Designing a minibinder for ZapA

One methionine on a helix of the cell division protein ZapA, from Synergistales, is surrounded by side chains from two helices of our 85-residue starting minibinder. Elsewhere in the site, a binder strand pairs with a ZapA strand. All structures and binding outcomes here are computed predictions, and none has been measured.

Target sequence: MIKVGMDEDKRTVELNLGGRHYNIKTSLDDETTRRVVEILQEAFSQTSNRLGQEERFLLTSLHLAYNMVFLERRLQDALKDTEG

Starting binder: MLELAKKLTSTLIKAIAAAAKGGPEGDKEFDELMEKMKKLLGDDIEVESDDGEEDLSPEEARRQKAILALNLYMVAVIFEMESML

Each design adds substitutions to the incumbent, the best binder so far, and is compared with it. Residues belong to the binder unless marked as ZapA's or the target's.

Design 1. Applied to the starting binder, K6E, Q64H and L70F are predicted to be highly detrimental to binding. K6, in the first helix, lies against ZapA's E72, so a glutamate there brings two negative charges together. In the third helix, H64 loses the glutamine's hydrogen bond to target Y22, and F70 finds no lasting contact. Charge repulsion is a plausible cause, though it is not tested alone.

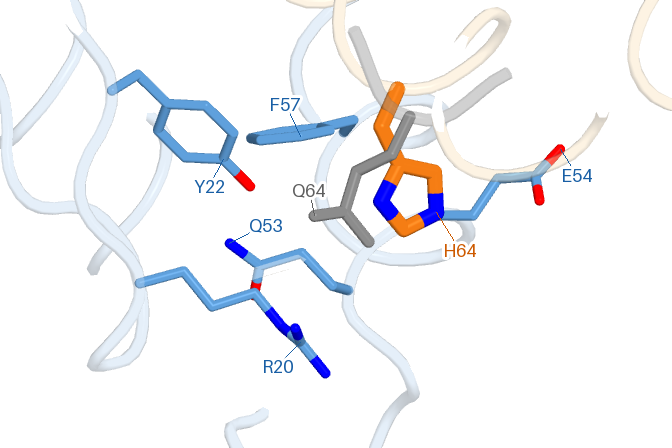
Q64H near ZapA's Y22, Q53, E54 and F57, with the old side chain gray, the new one orange and target residues blue. These views use one predicted model apiece and draw its polar contacts as dashes; the text follows the consensus of the predictions, so the two can differ.

Design 2. Introduced together, L2I, D50G and N71M leave predicted affinity about the same. N71, in the third helix, hydrogen-bonds to the backbone of target F57 and S61. Methionine gives up those bonds but fills the same pocket, while G50 gains a backbone bond to target H21 and I2 adds contact with target L75. Gains and losses may cancel, and the incumbent stays.

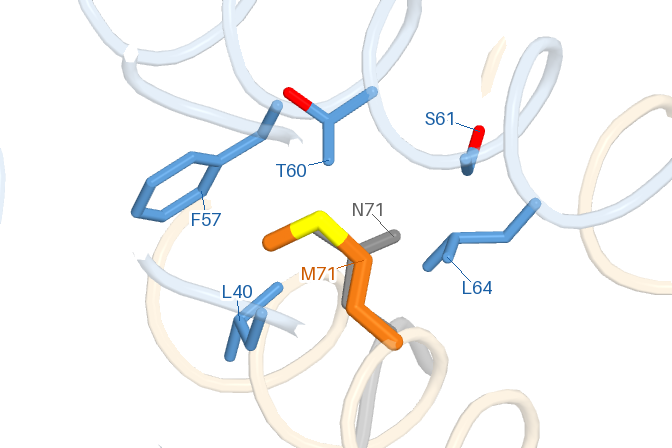
N71M among ZapA's L40, F57, T60, S61 and L64.

Design 3. L12M with L68W: a far worse binder, by prediction. Position 12 still touches ZapA's M68. L68 sits against target L17, Y22 and F57, and tryptophan also reaches target L15 and L40, but nearby V47 and N71 lose contacts. The large ring may be crowding its neighbors out of place.

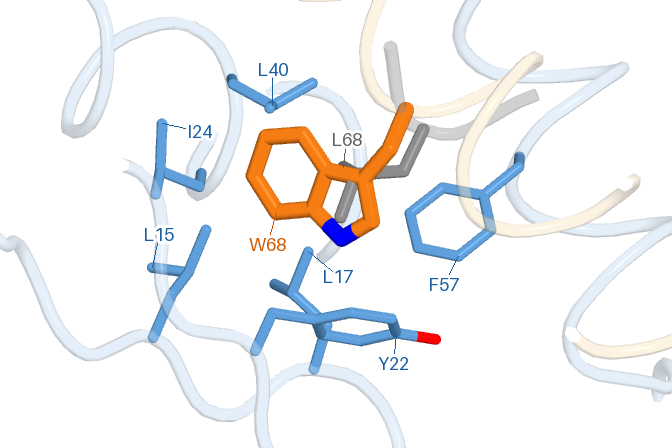
L68W among ZapA's L15, L17, Y22, L40 and F57.

Design 4. For V75F, M84I and L85F, the computed verdict is strongly destabilizing for binding. F75 meets the same target residues as valine (V36, I39, L40 and L64), so its extra bulk may overfill that hydrophobic patch. At the binder's tail, I84 lets go of target L75, while F85 adds target A78.

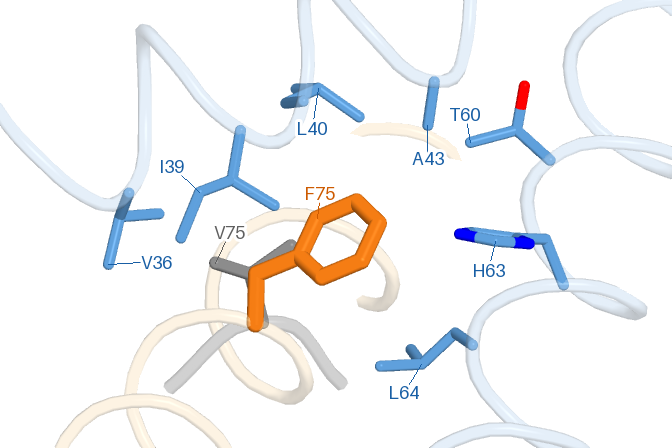
V75F against ZapA's V36, I39, L40 and L64.

Design 5. D43A, I78H and E82G are predicted to benefit binding. In the loop before the strand, A43 trades a backbone hydrogen bond to target K10 for nonpolar contact with target L28, and neighboring D44 settles against that lysine. In the third helix, H78 keeps target L71 but loses target L64 and M68, and G82 only grazes the target. The loop's gains may outweigh the helix's losses. All three substitutions enter the new incumbent.

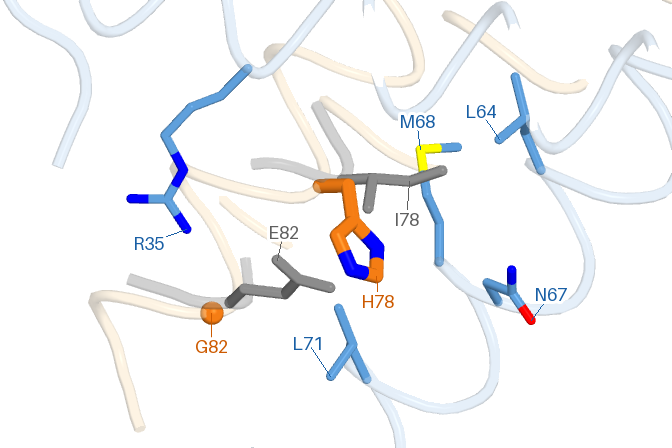
I78H and E82G near ZapA's L64, M68 and L71.

Design 6. With T9H and M74L introduced, modelled affinity is compromised. T9, in the first helix, hydrogen-bonds to ZapA's E72, whereas histidine leans on target M68. L74 loses the methionine's contact with that same M68, and K6 slips off target E72. Either a looser hold on the glutamate or leucine's shorter reach could be responsible.

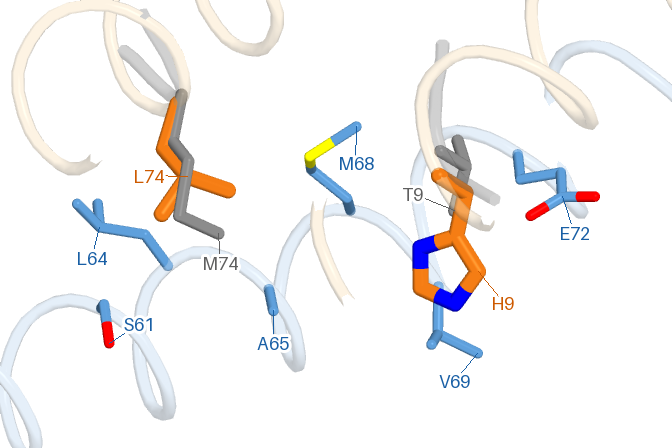
M74L and T9H along ZapA's S61, L64, A65, M68 and E72.

Design 7. A43V with E48V: essentially no change in predicted binding, so the incumbent stands. V43 rests on target L28 as alanine does. In the strand, V48 keeps the backbone bond to target N23 and the contact with target K25. Strands pair through their backbones, which probably explains the tolerance.

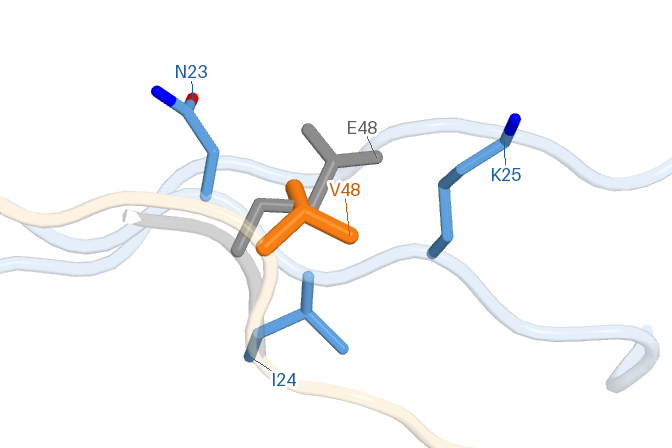
E48V beside ZapA's N23, I24 and K25.

Design 8. The predicted verdict on A5K and K6I is destabilizing for binding. K5 finds no steady partner, and I6 still touches target E72 but offers it no positive charge, a likely cost. Farther away, contacts shift both ways, and Q64 loses its hydrogen bond to target Y22.

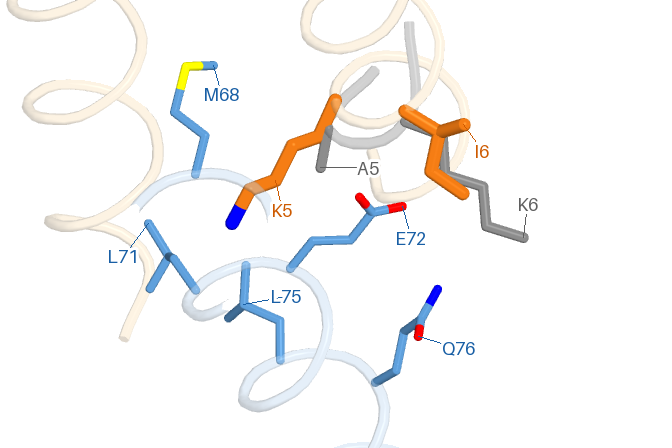
K6I and A5K near ZapA's E72, L75 and Q76.

Design 9. Applied to the incumbent, K6I, D44Q and M74N are expected to be detrimental to binding. Q44 keeps the loop's backbone bonds, but the salt bridge to target K10 becomes an ordinary hydrogen bond. Polar N74 bonds to the backbone of target S61 while giving up target A65 and M68. With the charge at position 6 gone again, all three are suspects.

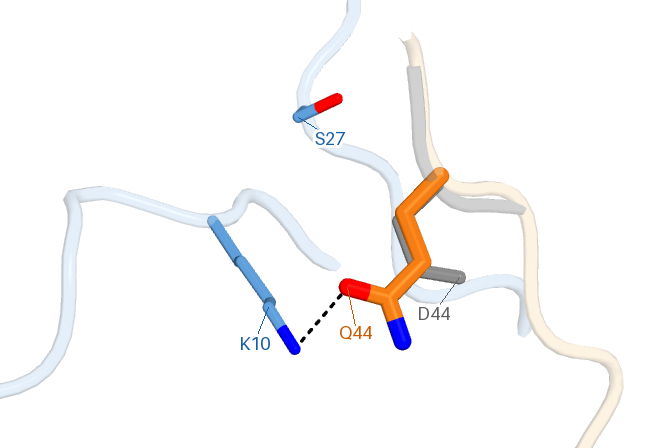
D44Q beside ZapA's K10 and S27.

Design 10. Introducing D44K, N71I and E80M severely compromises computed affinity. The binder cannot be placed reliably, so only the old contacts offer clues. K44 puts a positive charge where aspartate paired with target K10, and the isoleucine side chain cannot make N71's hydrogen bonds. E80 has no regular target partner to lose.

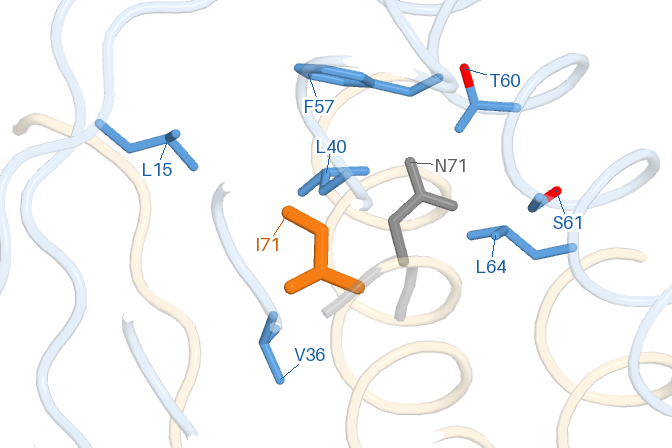
N71I laid onto the incumbent's pose, among ZapA's L40, F57, T60 and S61.

Design 11. L2T, T9N and A43Q: a worse binder in the prediction. L2 spans target L75, Q76 and L79, but the smaller, more polar threonine reaches only the glutamine. N9 keeps a hydrogen bond to target E72, and Q43 adds bonds to target S27 and L28. Lost hydrophobic contact at position 2 is a reasonable guess at the cause.

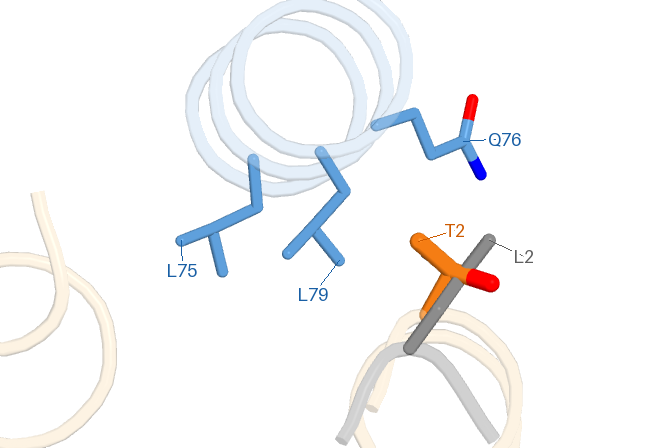
L2T beside ZapA's L75, Q76 and L79.

Design 12. For R63N and M81R, the modelled verdict is strongly destabilizing for binding, and no trustworthy bound arrangement emerges. In the incumbent's third helix, R63 forms a salt bridge with target E54, and M81 lies against target M68, L71 and E72. Removing an ion pair and pushing a charge onto a largely nonpolar surface could both hurt.

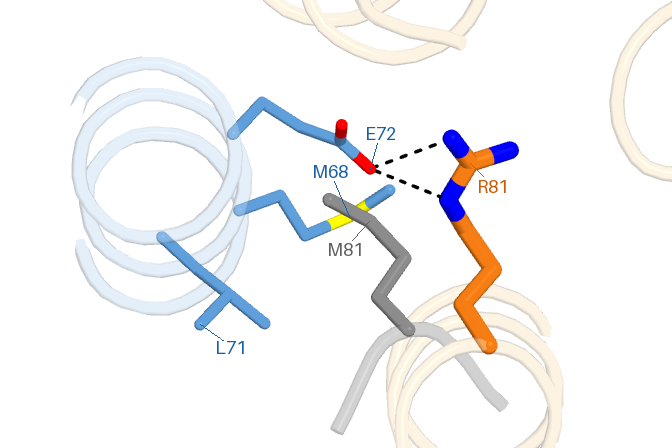
M81R near ZapA's M68, L71 and E72.

Design 13. H78I and G82E are predicted to be beneficial, and both carry forward. They restore the starting residues: I78 again spans target L64, M68 and L71, and E82 rests on that last leucine. This hydrophobic stretch seems to prefer the fuller packing. The new incumbent differs from the start only by D43A, which therefore earns the credit for the gain in design 5.

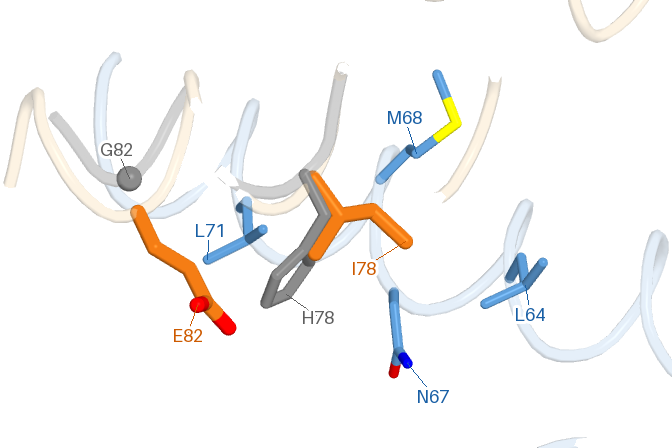
H78I and G82E against ZapA's L64, M68 and L71.

Design 14. With L12A and D50F introduced, predicted affinity improves, and both join the incumbent. D50, in the strand, hardly reaches ZapA, whereas phenylalanine lies against target R20 and Y22, both good partners for an aromatic ring. Its neighbors S49 and D51 gain hydrogen bonds to the target strand, and A12 still touches target M68. The contacts point to F50, though neither substitution is tested alone.

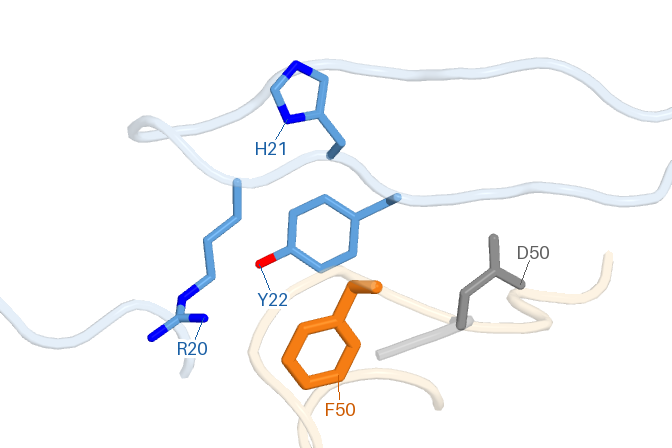
D50F near ZapA's R20, H21 and Y22, with the old binder laid onto the new pose.

Design 15. N71L with V75I: a far worse binder, as computed. The pose shifts. L71 loses the hydrogen bond to target F57's backbone and leaves target L40, T60 and L64, while I75 slides toward target I24. Even distant L2 and K6 lose contacts. The new branched side chains may fit too poorly to seat the third helix as before.

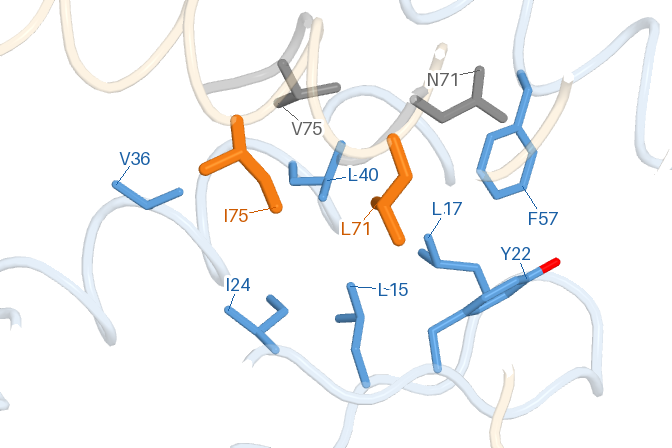
N71L and V75I near ZapA's Y22, I24, V36 and F57, with the old binder laid onto the new pose.

Design 16. The predicted verdict on M1S and Q64M is roughly neutral, and the incumbent remains. Position 1 has no stable contact either way. M64 exchanges target Y22 and F57 for target Q53 and E54, which suggests that the glutamine's hydrogen bond is dispensable and that its loss alone does not explain design 1.

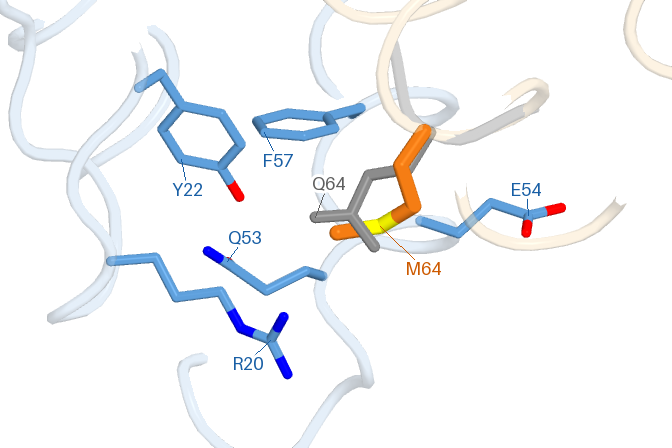
Q64M among ZapA's Y22, Q53, E54 and F57.

The best of the series is design 14, which carries L12A, D43A and D50F and is predicted to bind far better than the start.

Final binder: MLELAKKLTSTAIKAIAAAAKGGPEGDKEFDELMEKMKKLLGADIEVESFDGEEDLSPEEARRQKAILALNLYMVAVIFEMESML

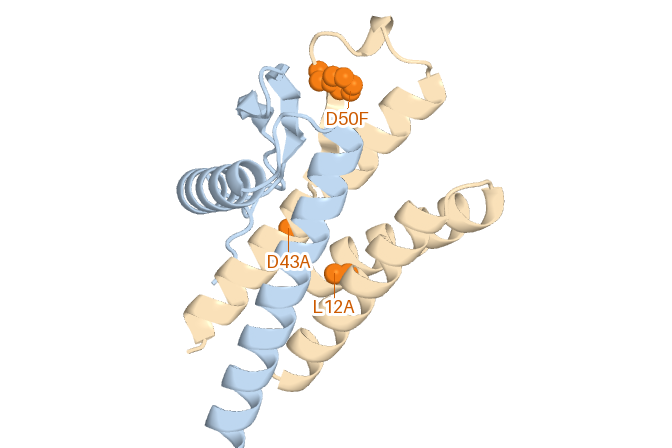
The final complex, with ZapA pale blue, the binder pale orange and the side chains that differ from the start as orange spheres.

The predictions favor a closely fitted hydrophobic face on the third helix: L68, M74, V75, I78 and M81, covering ZapA from its strand to its helical M68 and L71. Position 71 suits asparagine, with flexible methionine apparently tolerated. Around this core, they favor a large aliphatic residue at position 2 and complementary charges, with K6, D44 and R63 facing target E72, K10 and E54 respectively. Along the paired strands, they favor a small nonpolar residue at 43 against target L28, and probably an aromatic at 50 against target R20 and Y22.

The features to avoid are inferred from combined substitutions, so each is tentative. Predicted binding falls in designs with bulky rings at 68 or 75, leucine or isoleucine at 71, polar or charged residues at 2, 74 or 81, or a lost or reversed charge at 6, 44 or 63.